# Fitting a minibinder to the copper chaperone CopZ

The binder covers a patch of the copper chaperone CopZ made of two neighboring stretches of chain. One carries a pair of cysteines and a histidine, and the other is rich in acidic side chains. Helices 2 and 3 of the 94-residue minibinder lie across them.

Target sequence: MEKAILKVEGMSCSHCEKAVKNAAGSIDGVKSVEVDLSAKTVTVEYDPNAASLDAICDAIEDQGYDVERP

Starting binder: PSKEEQRVSAARRLKEETIRHMEKIKKSERAEKLAYQLIALIDYFLETRDENAVPSIIHAIMKLREALEKAGLSPEMQRILERTKKELERILNQ

Structure prediction before any mutation:
């Protein structure tokens, strides 16, 4: 189980938080998604054997946000 | 008109323009997705009046305009997006 903190631009309201949680959380192997709107971060806990960080970042970017990839 | 009325009017007009141009926007799968996400965010704002949505609308406008520019699509819609972004930024800073 790994944890990543991602910087994400474009999230300013609860609608955005819900969209990101749903998109990242739907990836098989993701255990939790936490959004901090004031810090502009998304914290994900995931099984690296089942999900890749790139796929998680892709899912977030697919929702129209900009992810700063580690 | 009040700052709220100006923001609501700008958001409503942008939704109408996005729908009007959707046939051209849909020529890019990425732009189409971004256009529907912009509409959903505008709808959230119009229904809730959550002013925290405005910075995200501005960001979504930017993403759609960039996608259209990259795809070489709809210069008219790109101009509308840029004008509306500036209008919302001006109102936000008042």
């Amino acid at each position: 189980m790994e944890k990543a903190i991602l910087k994400v631009e474009g999230m300013s309201c609860s609608h955005c938080e819900k969209a990101v949680k749903n998109a990242a959380g739907s990836i098989d192997g993701v255990k939790s998604v936490e959004v901090d709107l004031s810090a502009k971060t998304v914290t994900v806990e995931y099984d690296p054997n089942a999900a890749s960080l790139d796929a998680i970042c892709d899912a977030i970017e697919d929702q129209g946000y900009d992810v700063e990839r580690p | 008109p009040s700052k709220e009325e100006q923001r609501v009017s700008a958001a409503r007009r942008l939704k109408e323009e996005t729908i009007r141009h959707m046939e051209k926007i849909k020529k890019s799968e990425r732009a189409e997705k971004l256009a529907y996400q912009l509409i959903a965010l505008i709808d959230y704002f119009l229904e809730t009046r959550d002013e925290n949505a405005v910075p995200s609308i501005i960001h979504a406008i930017m993403k759609l305009r960039e996608a259209l520019e990259k795809a070489g699509l709809s210069p008219e819609m790109q101009r509308i997006l840029e004008r509306t972004k500036k209008e919302l930024e001006r109102i936000l800073n008042q």

Every structure and outcome here is computed, and none has been tested in the lab. Replacements are always in the binder, and each design is compared with its parent, the best design up to that point.

## The acidic edge and its neighbors

Problem: What does K63L, in helix 3, do to binding?

Solution: It is predicted to diminish binding sharply. The parent's K63 lies against target D66 and forms a salt bridge with it. Leucine has no charge to offer, which may explain why the variant finds no reliable docking position.

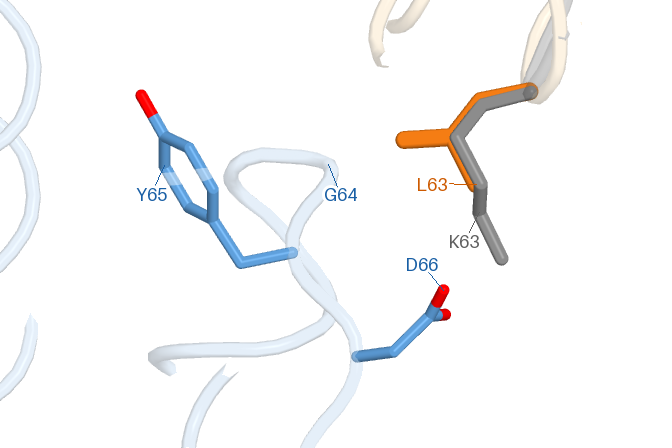
K63L is overlaid on the parent's pose near target G64, Y65 and D66, with the old side chain gray, the new one orange and the target blue. The close-ups each come from a single predicted structure, whose polar contacts are dashed; the discussion ignores those that don't recur across predictions.

Problem: How does R30Y/K33G/A40E/Y44F, all in helix 2, fare?

Solution: The predicted loss is large. Binder R30 and K33 both give up salt bridges to target D62: Y30 only grazes E61, and G33 has no lasting contact. E40, like the alanine before it, just brushes target H15, while F44 keeps the packing on C13 and H15 but drops the hydrogen bond to S14. Removing positive charge beside an acidic surface is a plausible cause.

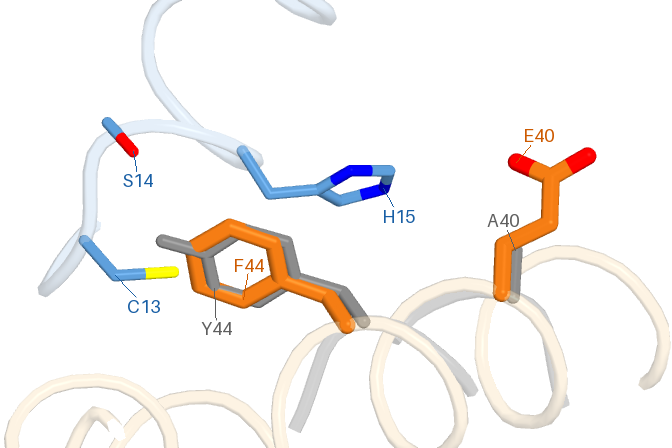
Y44F and A40E are shown with target C13, S14 and H15.

Problem: What happens with L34V/L41W/Y44F/K63R?

Solution: This design is predicted to bind far more weakly, and its placement is uncertain. In the parent, L34 skims target G64, L41 and Y44 rest on H15, and K63 pairs with D66. Tryptophan may be too bulky at 41, but the four effects cannot be separated.

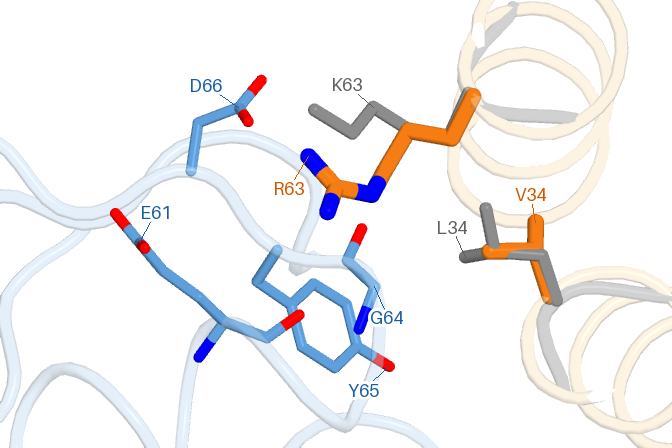
K63R and L34V are superimposed on the parent's pose beside target E61, G64, Y65 and D66.

Problem: How does H59F, in helix 3, compare?

Solution: It is predicted to boost binding and becomes the parent. H59 packs on target E9 and G10 and hydrogen bonds to D66 and the G64 backbone. F59 gives up both bonds but extends the packing to D66, while binder K63 stops packing there. A nonpolar ring seems to suit this spot better than a polar one.

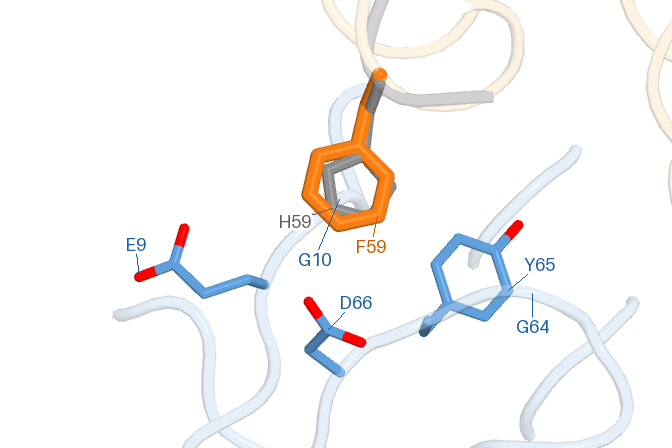
H59F is shown among target E9, G10, G64, Y65 and D66.

## The middle of the interface

Problem: What is the effect of Q37S/S56F?

Solution: The pair is predicted to be strongly deleterious, leaving no dependable pose. Binder Q37 normally reaches target Q63 and the D62 backbone, while S56 hydrogen bonds to the loop at G10 and S12. Serine may be too short for the first job, and phenylalanine too large for the second site.

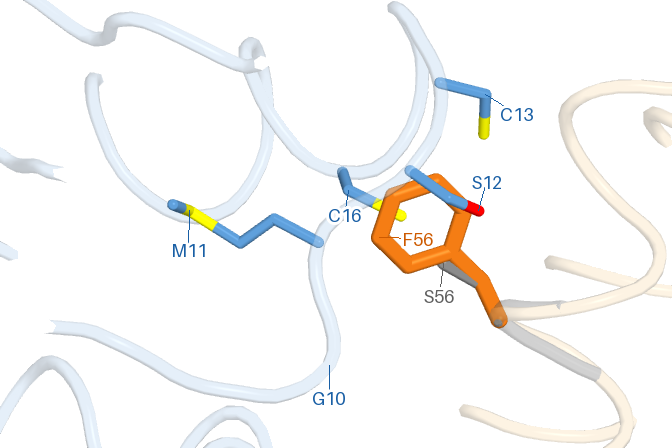
S56F is overlaid on the parent's pose against target G10, M11, S12, C13 and C16.

Problem: And Q37L/A60K?

Solution: Here there is a predicted gain, and both replacements carry forward. L37 loses the hydrogen bond to the target's D62 backbone but still packs on Q63. Where A60 made no stable contact, the long K60 donates a hydrogen bond to the Q63 backbone. Binder N52 also picks up packing on target C13, and F59 on Y65. The credit belongs to the pair.

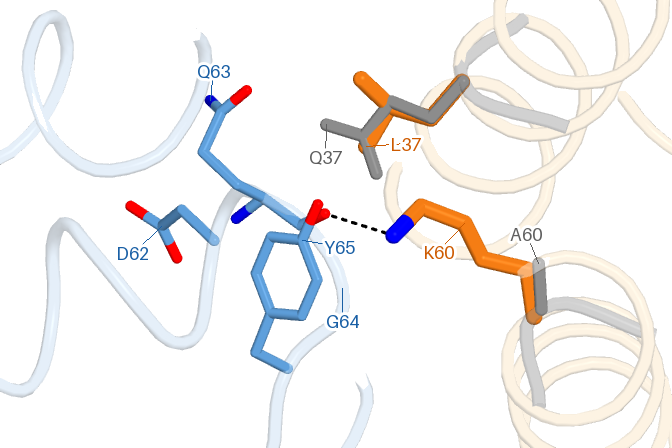
Q37L and A60K are shown with target D62, Q63, G64 and Y65.

Problem: Where does R7L/Y44F/S56A/L73I lead?

Solution: The design is predicted to bind more tightly and takes over as parent. Binder positions 7, in helix 1, and 73, in a loop, have no steady contact before or after. F44 and A56 shed hydroxyl groups and their hydrogen bonds, but F44 still covers target C13 and H15, and A56 keeps its backbone bond to S12. K60 adds packing on target G64. Those hydroxyls appear dispensable, though the contacts do not reveal which replacement helps.

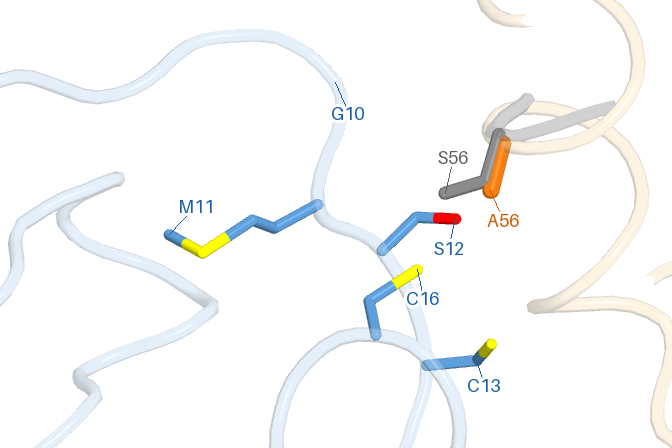
S56A is shown beside target G10, M11, S12, C13 and C16.

Problem: What does L41A/K60H do?

Solution: It is predicted to be very harmful, and no convincing complex forms. Both side chains get shorter, so A41 probably leaves target H15 less covered, and H60 may miss the lysine's contacts with Q63 and G64.

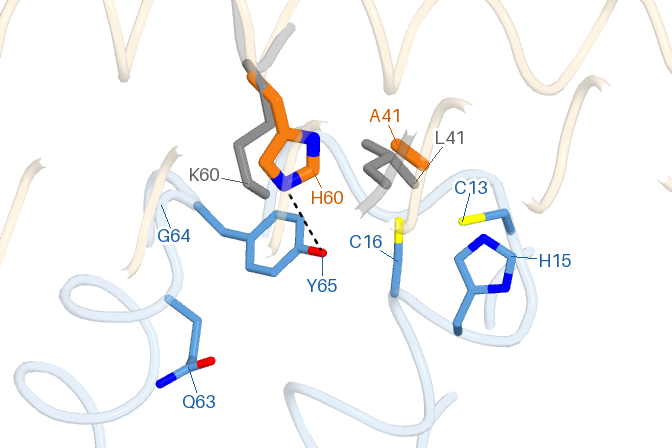
K60H and L41A are shown with target C13, H15, C16, Q63, G64 and Y65.

## Around the cysteines and histidine

Problem: How does A40L/A53Y perform?

Solution: A large loss is predicted, despite new contacts. L40 packs on target H15, which alanine only brushed, Y53 spans C13 and H15 where alanine touched C13, and K60 gains a hydrogen bond to the G64 backbone. However, binder F44 comes off target C13, and K33 no longer packs on D62. The added bulk may displace more useful contacts.

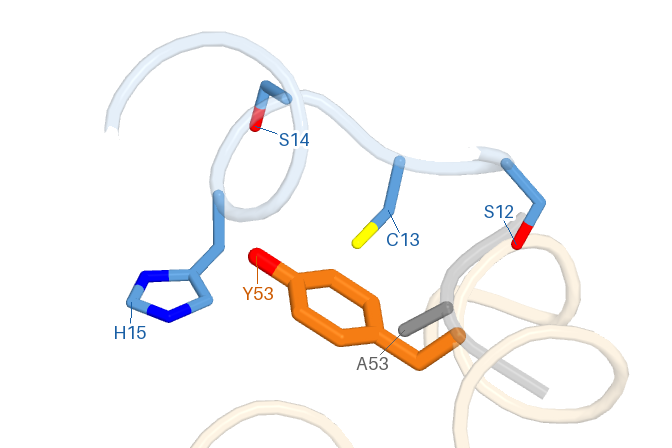
A53Y is shown next to target S12, C13, S14 and H15.

Problem: What follows from N52L/P55I/A56L/K60T, all in helix 3?

Solution: Predicted binding falls steeply, with no trustworthy pose. The parent's N52 and A56 bond to target S12 through their backbones, and P55 packs on it. Such bonds need a close approach, which branched side chains could obstruct. Threonine at 60 also lacks lysine's reach toward target Q63.

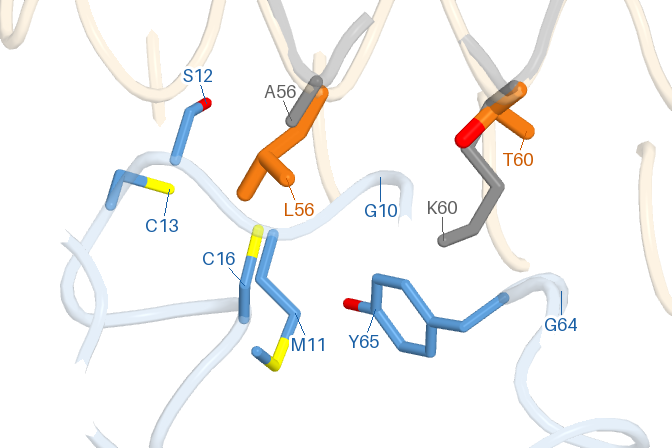
A56L and K60T are laid over the parent's pose near target G10, S12, C13, G64 and Y65.

Problem: What about R30Q/L41M/F44L/A56Q?

Solution: The set is predicted to be highly deleterious, and the binder has no clear placement. It alters R30, which bonds to the target's E61 and D62 backbone, both residues covering H15, and the small alanine beside S12. Any of these could be responsible.

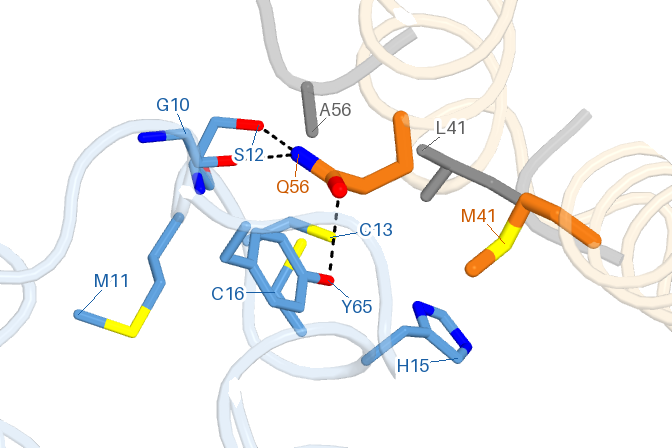
A56Q and L41M are shown with target G10, S12, C13, H15 and Y65.

Problem: How does L37P/A40Q/F44M/P55F turn out?

Solution: It is predicted to bind much more weakly, without a settled pose. Proline in place of L37, which packs on target Q63, probably disrupts helix 2. The design also removes the ring covering target C13 and H15 and enlarges the side chains near H15 and S12.

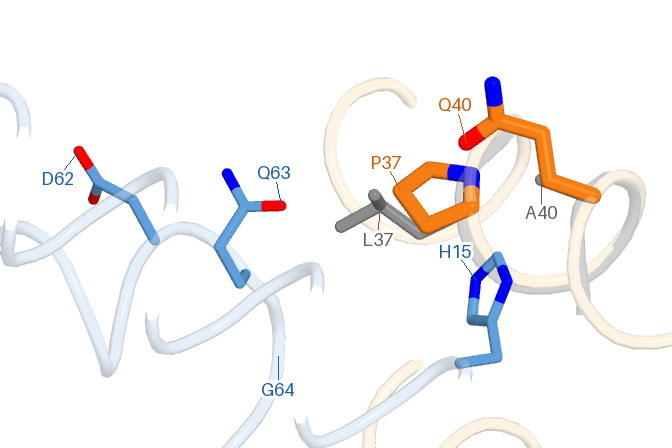
L37P and A40Q are placed on the parent's pose beside target H15, D62, Q63 and G64.

## The central and far turns of helix 3

Problem: What is the result of F44W/K60R?

Solution: Binding is predicted to diminish greatly. W44 packs on target C13 and H15 as phenylalanine does. R60 keeps the bond to the target's Q63 backbone and trades packing on G64 for a hydrogen bond to Y65, while binder R30 loses its bond to the D62 backbone. These modest shifts do not readily explain so large a drop.

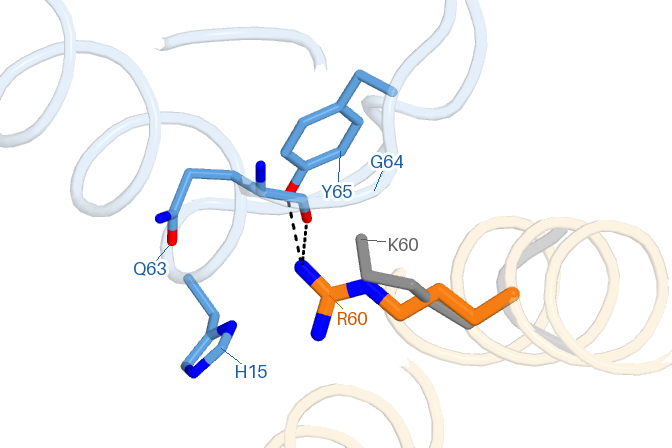
K60R is shown with target H15, Q63, G64 and Y65.

Problem: How does A56M/F59D/K60Q/K63R affect binding?

Solution: The predicted loss is severe, and the docking is unreliable. F59 packs on target E9, G10, Y65 and D66, so aspartate puts a negative charge near two acids and likely repels them. The binder's contacts with target S12, Q63 and D66 through the other three positions may suffer too.

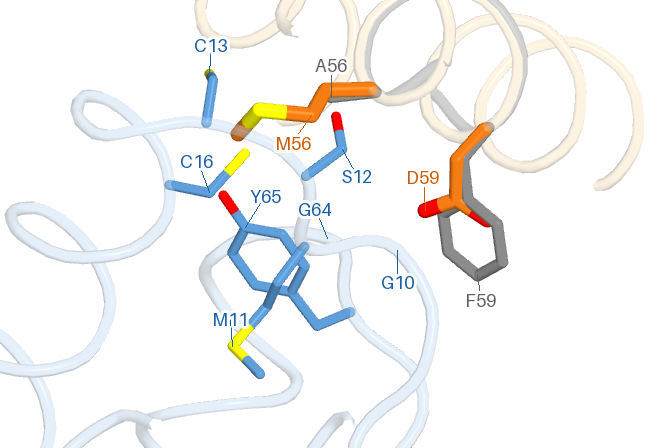
F59D and A56M are overlaid on the parent's pose near target G10, S12, C13, G64 and Y65.

## The start of helix 3

Problem: What does N52G/A53V change?

Solution: It is predicted to be harmful. G52 keeps the backbone bond to target S12, and V53 still packs on C13, but binder F44 loses C13 and P55 stops packing on S12. A branched valine or a flexible glycine may unsettle the fit.

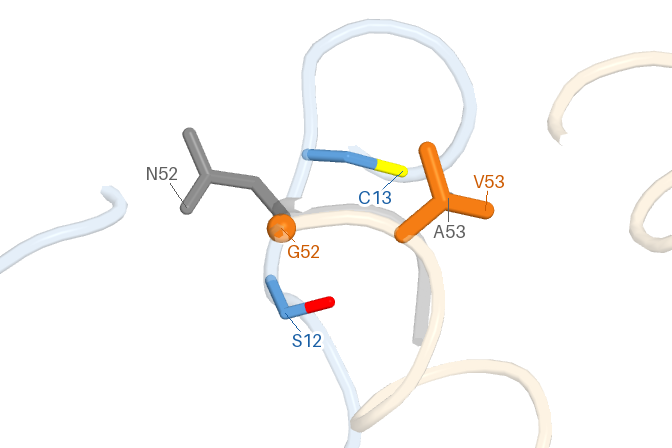
N52G and A53V are shown with target S12 and C13.

Problem: What does A53N do alone?

Solution: It is predicted to diminish binding drastically, with no credible pose. The parent's alanine sits against target C13, where a larger, polar amide probably fits poorly. The designs with tyrosine and valine here are also consistent with limited room.

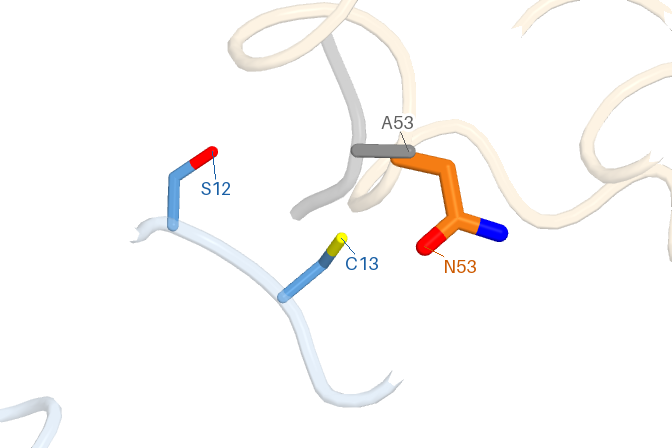
A53N is shown beside target S12 and C13.

## What CopZ asks of a binder

The best design carries R7L/Q37L/Y44F/S56A/H59F/A60K/L73I. It is predicted to bind far more tightly than the starting binder, with a confidently modelled interface.

Final binder: PSKEEQLVSAARRLKEETIRHMEKIKKSERAEKLAYLLIALIDFFLETRDENAVPAIIFKIMKLREALEKAGISPEMQRILERTKKELERILNQ

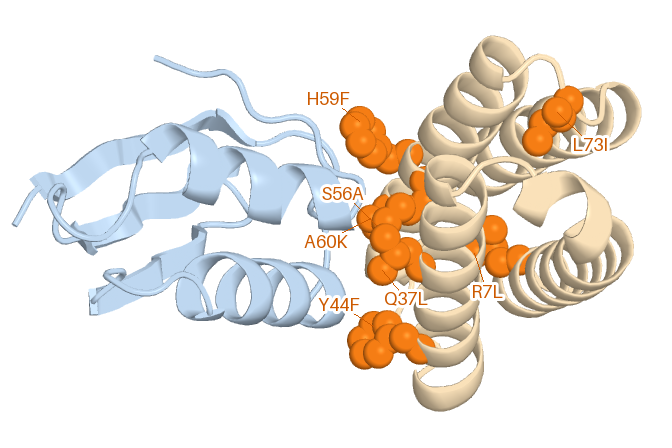
The final complex shows the target in pale blue and the binder in pale orange, with side chains that differ from the start as orange spheres.

At the target's S12, C13 and H15, the predictions favor a close, mostly nonpolar fit. Binder L41 and F44 cover the histidine, F44 and A53 meet the cysteine, and P55 rests on S12, which the backbones of N52 and A56 hydrogen bond. Positions 53 and 56 appear to need small side chains.

Across the rest of the patch, they favor an aromatic ring at binder position 59, leucine at 37 against target Q63, and long positive side chains around them: R30 and K33 toward E61 and D62, K60 toward Q63 and G64, and K63 paired with D66.

Single replacements support phenylalanine at 59, alanine at 53 and lysine at 63, while the other preferences are inferred from combinations. The predictions argue against crowding the cysteine loop, stripping positive charge from the acidic edge, and placing an acid at 59 or a proline inside helix 2.